Nanobody design against a Brevibacillus protein

The target is a nucleotidyltransferase domain-containing protein from Brevibacillus.

Target sequence: MHRQSIMNRIEQDLLKDSNILSVFYGGSIGNQNTDLHSDIDLRIVVKDEFYEEYLALKKQRAKNWGNVLFYEDDPLANYSVAHFSSFIKVDSFYYRAEDMQPSMVTS

Starting nanobody, numbered sequentially: EVQLVESGGGLVQAGESLRLSCAASGSIAGATVAGWYRQPPGKQREGVAAIYLDESTGYAESVKGRFAISKANAKNTVYLQMNSLRPEDTAVYYCKVERRRKDYWGQGTQVTVSS

Backbone model:
């Protein structure tokens, strides 16, 4: 219930942004080695020329999706970890368009 | 490597108070979040209260003003003070600690509030 509400807000925020080329939910095969436990694993593909700007504003962006109680601050990371008042944790990863690959499966 | 044991549950009358304790087998200093969840009969587990690394707190709307979370790092213990208990607070209460990007859960303690 709370997860779907945040997902709706994420989609409303991100899908209207013309500098965001793709949005999808992770937990993909490519992240099998992470011990991070999150309720939502979000992937955001940004036009190459806007990538650094979006990384710089990733904390502020997460506030569009709900009431953030705690943000795990890592300004050098290409991801954002936000804990919302609904007890939902969202991990969001930012990629350049040039970084995009089909699902990455290692043998 | 961190074991969590909840205690303090029991049967109480509506309007009464209980204090739950969650004793950790190791240091909870540096934990990103420590918190309480509950699973009411026949329902999914839901968040109740959390205390974060910066000591900010969050509460489910249904418990705000009645419950208070705290922690004592020197005792490796997280507490939940539950006041003005209602029958709808009846649930198994679980402690959760997130540390080094891993979640640890306790086995739960039953709280039953009769009318």
């Amino acid at each position: 219930m709370h997860r779907q509400s945040i997902m709706n807000r994420i989609e409303q925020d991100l899908l209207k942004d013309s500098n965001i080329l793709s949005v999808f939910y992770g937990g993909s095969i490519g992240n099998q080695n992470t011990d991070l436990h999150s309720d939502i694993d979000l992937r955001i593909v940004v036009k190459d020329e806007f990538y650094e700007e979006y990384l710089a504003l990733k904390k502020q962006r997460a506030k569009n999706w709900g009431n953030v109680l705690f943000y795990e601050d890592d300004p050098l990371a290409n991801y954002s970890v936000a804990h919302f008042s609904s007890f939902i944790k969202v991990d969001s990863f930012y990629y350049r368009a040039e970084d995009m690959q089909p699902s990455m499966v290692t043998s | 490597e961190v074991q969590l044991v909840e205690s303090g549950g029991g049967l109480v009358q509506a309007g009464e108070s209980l204090r739950l304790s969650c004793a950790a087998s190791g240091s909870i200093a540096g934990a990103t979040v420590a918190g309480w969840y509950r699973q009411p009969p026949g329902k999914q587990r839901e968040g109740v209260a959390a205390i974060y690394l910066d000591e900010s707190t969050g509460y489910a709307e249904s418990v705000k003003g009645r419950f208070a979370i705290s922690k004592a790092n020197a005792k490796n213990t997280v507490y939940l003070q539950m006041n003005s208990l209602r029958p709808e607070d009846t649930a198994v209460y679980y402690c959760k600690v997130e540390r080094r990007r891993k979640d640890y859960w306790g086995q739960g303690t039953q709280v039953t509030v009769s009318s």

Nothing here was measured: all structures and effects on binding are computed predictions.

Problem: How does the starting nanobody respond to T32Y in CDR1 with L53V in CDR2?

Solution: The candidate underperforms in silico. Both original residues rest against target F70, and T32 also meets target E72. No reliable binding pose emerges after the swaps, so neither can be blamed individually. The start remains the incumbent.

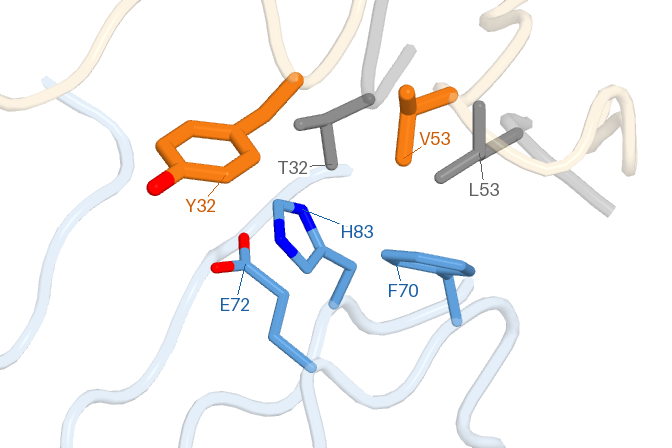
T32Y/L53V near target F70, E72 and H83, with old side chains gray, new ones orange and target residues blue. These views use one predicted model apiece and draw its polar contacts as dashes; the description keeps to bonds found in a majority of the models.

Problem: What does A50N/L53S do in CDR2?

Solution: Predicted binding is improved, and both swaps are kept. N50 lies against target F87 as alanine did, while the small, polar S53 gives up most of leucine's contact with target F70. These contacts do not explain the gain.

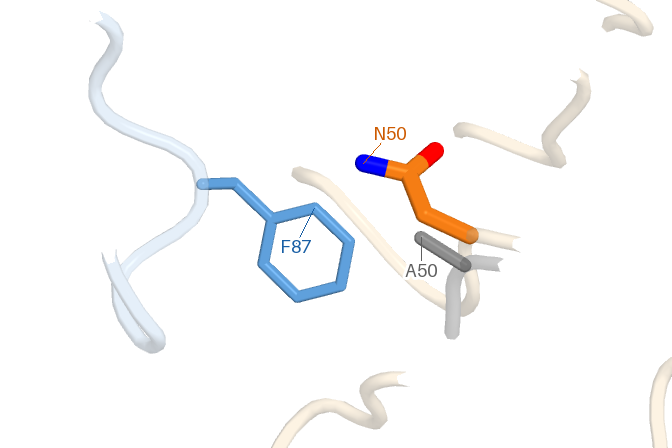
A50N beside target F87.

Problem: How does T32A/E98R/K102R, spanning CDR1 and CDR3, compare with the new incumbent?

Solution: It outperforms it in silico and takes its place. E98 paired with target K89 but sat near the like-charged target E72. R98 reverses this, forming a salt bridge with E72 and lying against both. A32 retains target E72 and releases F70, while R102 has no lasting contact. Elsewhere, binder V33 gains target H83, binder R101 gains target Y79, and binder R45 hydrogen-bonds to the backbone of target H37. The charge reversal plausibly helps, though it is not isolated.

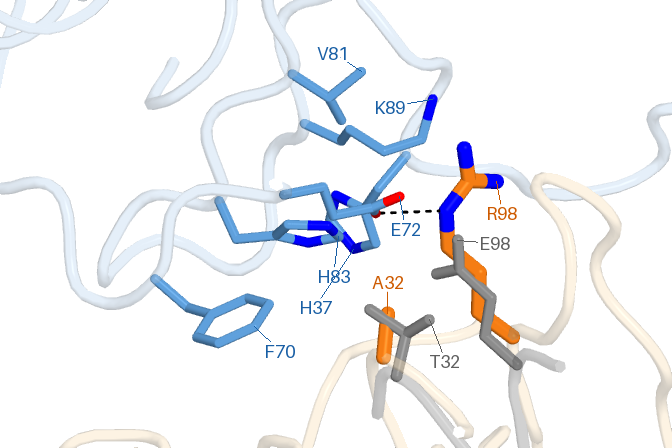
E98R/T32A with target F70, E72, H83 and K89.

Problem: What follows from G58N/Y59L in CDR2 with K96R/R101L in CDR3?

Solution: Predicted binding is essentially unchanged, so the incumbent stays. N58 settles against target L69, S85 and F87, hydrogen-bonding to the S85 backbone. L59 and R96 only graze the target. L101 loses arginine's salt bridge with target D91 and most of its contact with target Y79, so gains and losses may cancel.

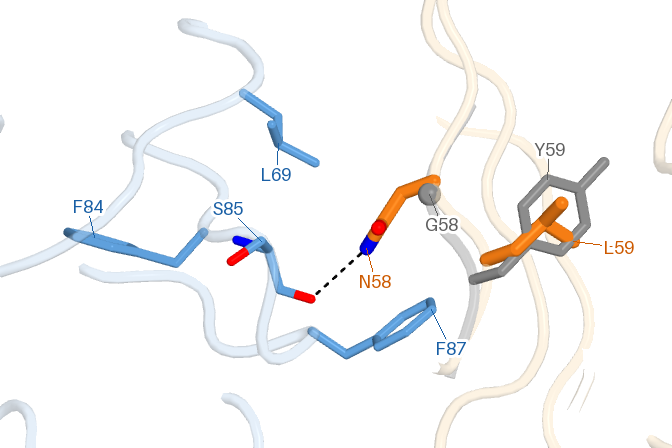
G58N/Y59L near target L69, S85 and F87.

Problem: How does N50A/S53K/D54S/R98E fare?

Solution: Predicted binding is much weaker, and the swaps are dropped. A50 still meets target F87, and K53 and S54 lie against target F70. E98 pairs with target K89 again but faces the negative target E72. Replacing that salt bridge with repulsion is a likely cost.

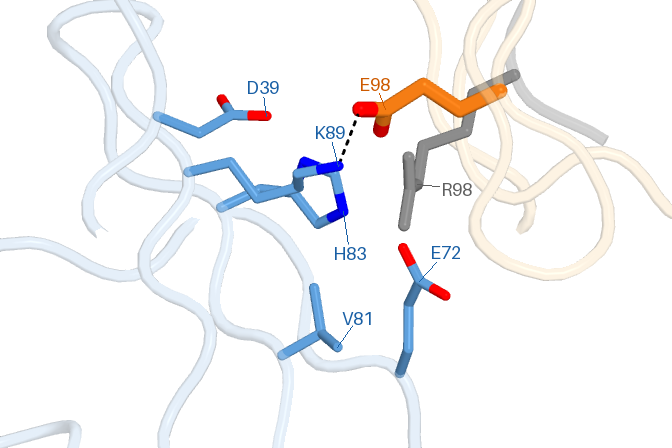
R98E among target E72, H83 and K89.

Problem: What is the effect of A32G/N50V/S53D?

Solution: The set is computed to be highly unfavorable and is discarded. It removes the methyl group touching target E72, puts a branched side chain by target F87 and adds a charge near target F70. Without a dependable pose, the cause stays open.

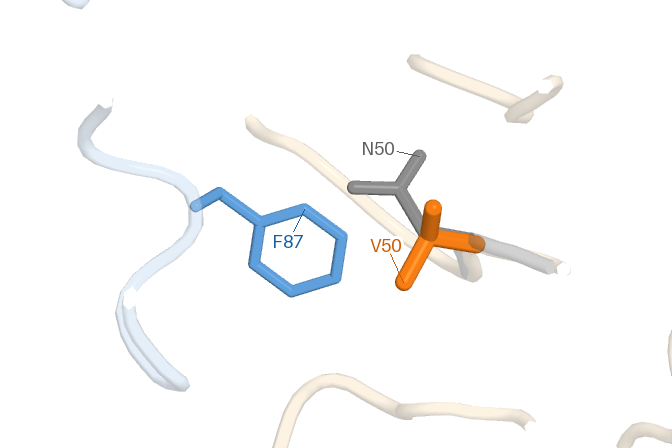
N50V overlaid on the incumbent's pose beside target F87.

Problem: What happens with R98N/R101F/D103H, all in CDR3?

Solution: Predicted binding is sharply reduced, with no credible pose, and the incumbent holds. The arginines formed salt bridges with target E72 and D91, which neutral replacements cannot do. That loss may outweigh any relief from removing binder D103's negative charge near target D39.

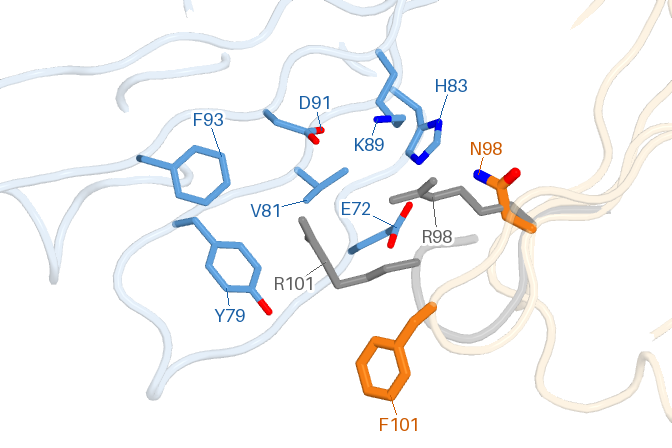
R101F/R98N overlaid on the incumbent's pose near target E72, Y79, K89 and D91.

Problem: Does G30S in CDR1 with D54S in CDR2 change anything?

Solution: Predicted binding stays about level, and neither swap is adopted. Position 30 remains free of steady contacts, and S54 rests on target F70 as aspartate did, suggesting that this contact needs no charge. Binder R45 trades its hydrogen bond to target H37 for a salt bridge with target D35.

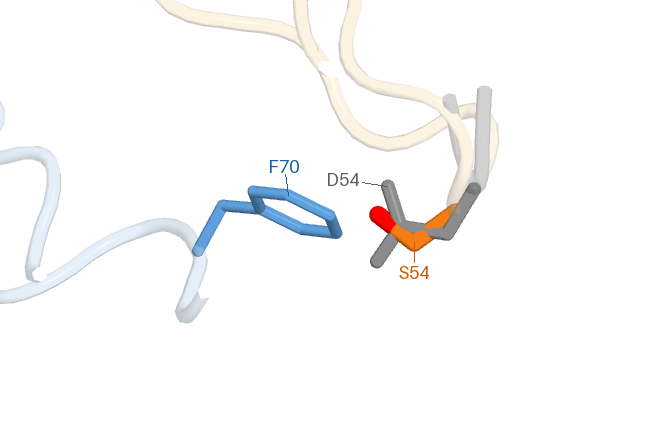
D54S beside target F70.

Problem: What does N50S/S53F do?

Solution: It is predicted to destabilize the complex greatly and is set aside. Serine shortens the side chain against target F87, while phenylalanine adds a ring near target F70. Aromatic rings can stack, but no convincing pose forms here to show such a pairing.

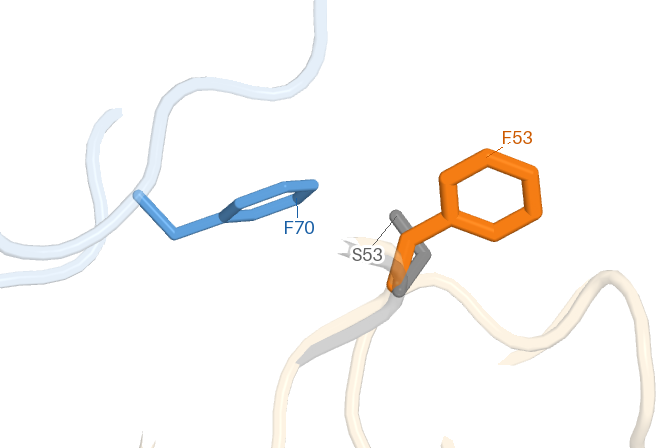
S53F overlaid on the incumbent's pose near target F70.

Problem: How does S53L/D54W/R98D compare?

Solution: It underperforms badly in silico, leaving the incumbent in place. L53 regains target F70, but the bulky W54 only brushes it. D98 and binder D103 both pair with target K89, while binder R45 loses its hydrogen bond to target H37. As with glutamate, an acid at 98 confronts target E72, a plausible penalty.

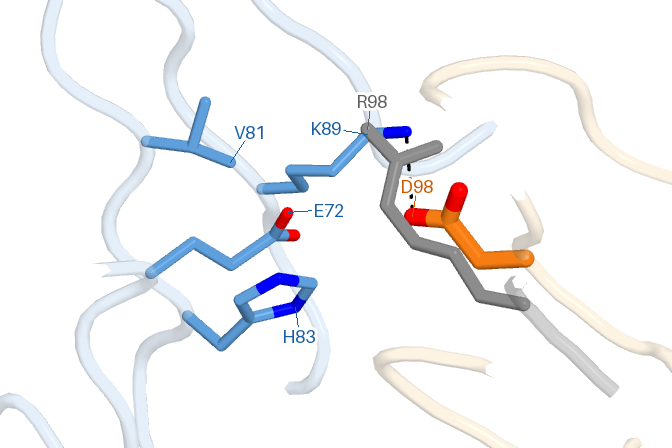
R98D among target E72, H83 and K89.

Problem: What comes of N50Y/Y52S/T57I/R98I?

Solution: Predicted binding is far weaker, and nothing carries forward. No trustworthy pose remains. Serine lacks the ring that Y52 laid across target L69, F70 and H83, and isoleucine cannot form a salt bridge with target E72. Either loss could matter, as could the swaps near target F87 and L69.

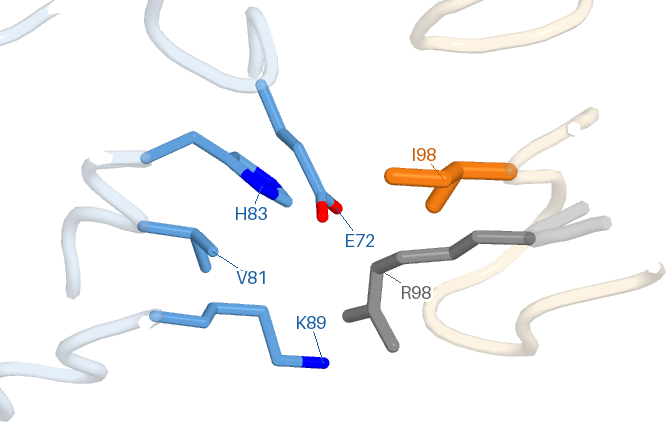
R98I with target E72, H83 and K89.

Problem: What is the result of A32Y/S53N/T57N/G58T?

Solution: The combination is computed to be strongly unfavorable and is rejected. Y32 covers target F70 and E72, N53 meets F70, and T58 lies against target L69 and F87. N57 loses a faint contact with L69, and binder R45 loses its hydrogen bond to target H37. The contacts do not readily explain so large a drop.

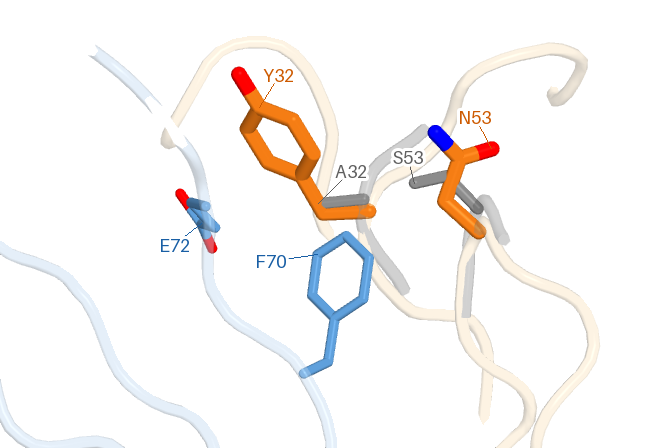
A32Y/S53N beside target F70 and E72.

Problem: How does A32R/Y52L/G58R/R98K perform?

Solution: Predicted binding is greatly reduced, with no reliable pose, so the incumbent stands. K98 preserves the positive charge next to target E72, but Y52's ring is gone, and long arginines replace tiny residues near target E72, L69 and F87. Whether lysine alone could serve is unresolved.

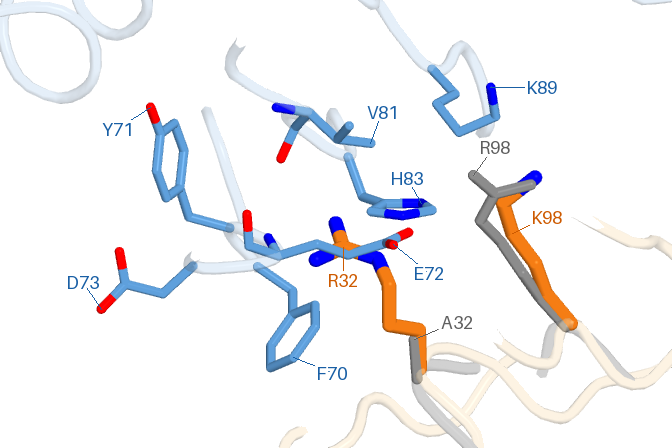
R98K/A32R overlaid on the incumbent's pose near target F70, E72 and K89.

Problem: What does Y52L/S56F do in CDR2?

Solution: The pair is predicted to destabilize the complex severely and is not kept. No dependable pose is found. Leucine may be unable to span target L69, F70 and H83 as tyrosine does, although phenylalanine could also crowd L69, which S56 merely skimmed.

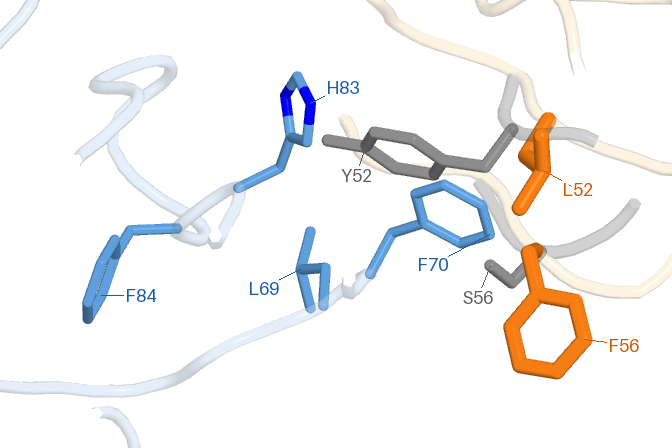
Y52L/S56F overlaid on the incumbent's pose near target L69, F70 and H83.

Problem: How does A29S in CDR1 with E55G/S56T/Y59F in CDR2 fare?

Solution: Predicted binding is stronger, and this candidate becomes the incumbent. Positions 29 and 55 have no steady target contact before or after. T56 grazes target L69 and F59 grazes target F87, as their predecessors did. The contacts offer no explanation, though glycine might let the loop settle more easily.

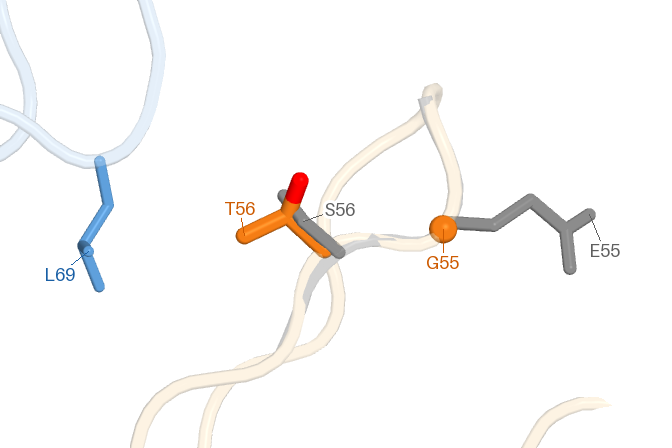
S56T/E55G near target L69.

Problem: What happens with A32Y/Y52F/K96L/R102S?

Solution: The candidate underperforms by a wide margin in silico and is dropped. The nanobody shifts, leaving all four new residues without steady contacts. Position 32 loses target E72, and position 52 loses target L69, F70 and H83. Binder V33, Y37 and R98 also release target H83, F87 and E72, respectively. Tyrosine's bulk at 32 or the missing hydroxyl at 52 could contribute.

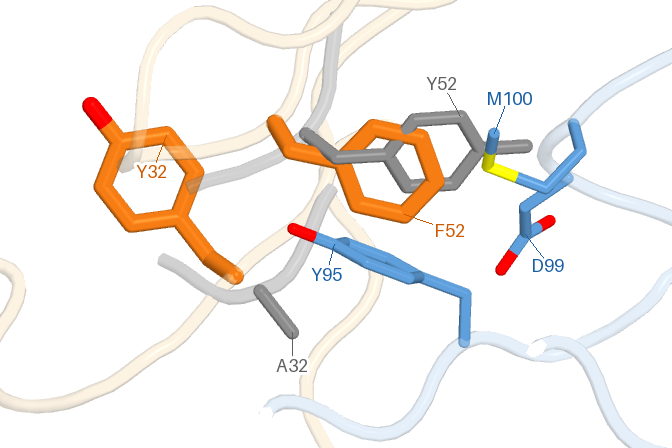
Y52F/A32Y with the old binder overlaid on the new pose, near target Y95, D99 and M100.

The best design overall carries A29S/T32A/A50N/L53S/E55G/S56T/Y59F/E98R/K102R. It far outperforms the start in silico, with moderate confidence in its modelled interface.

Final sequence: EVQLVESGGGLVQAGESLRLSCAASGSISGAAVAGWYRQPPGKQREGVANIYSDGTTGFAESVKGRFAISKANAKNTVYLQMNSLRPEDTAVYYCKVRRRRRDYWGQGTQVTVSS

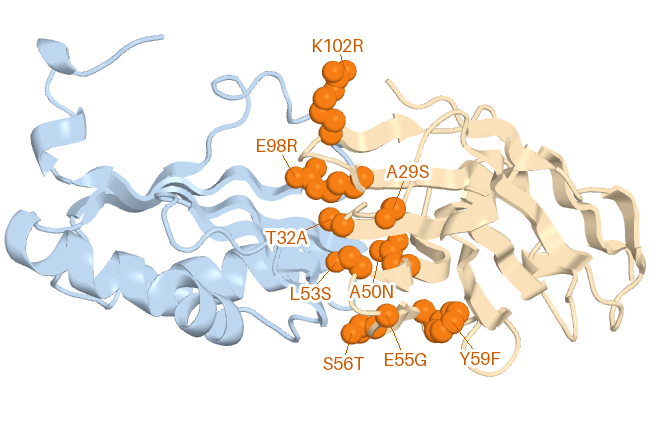
The final complex, with the target pale blue, the binder pale orange and side chains that differ from the start as orange spheres.

Against this target's strands, the predictions favor a tyrosine at binder position 52 spanning target L69, F70 and H83, with binder V33 also on H83. They favor asparagine at 50 beside target F87, joined by framework Y37. In CDR3, they favor arginine at 98, pairing with target E72 despite nearby K89, while binder R101 rests on target Y79. Small residues suit the area around target F70 and E72: alanine at 32, serine at 53, and aspartate or serine at 54.

The predictions discourage acids at 98, bulky residues at 32 and replacing Y52, and extra contact with target F70 is no guarantee of improvement. Every candidate combined several swaps, so these preferences are inferences about individual positions.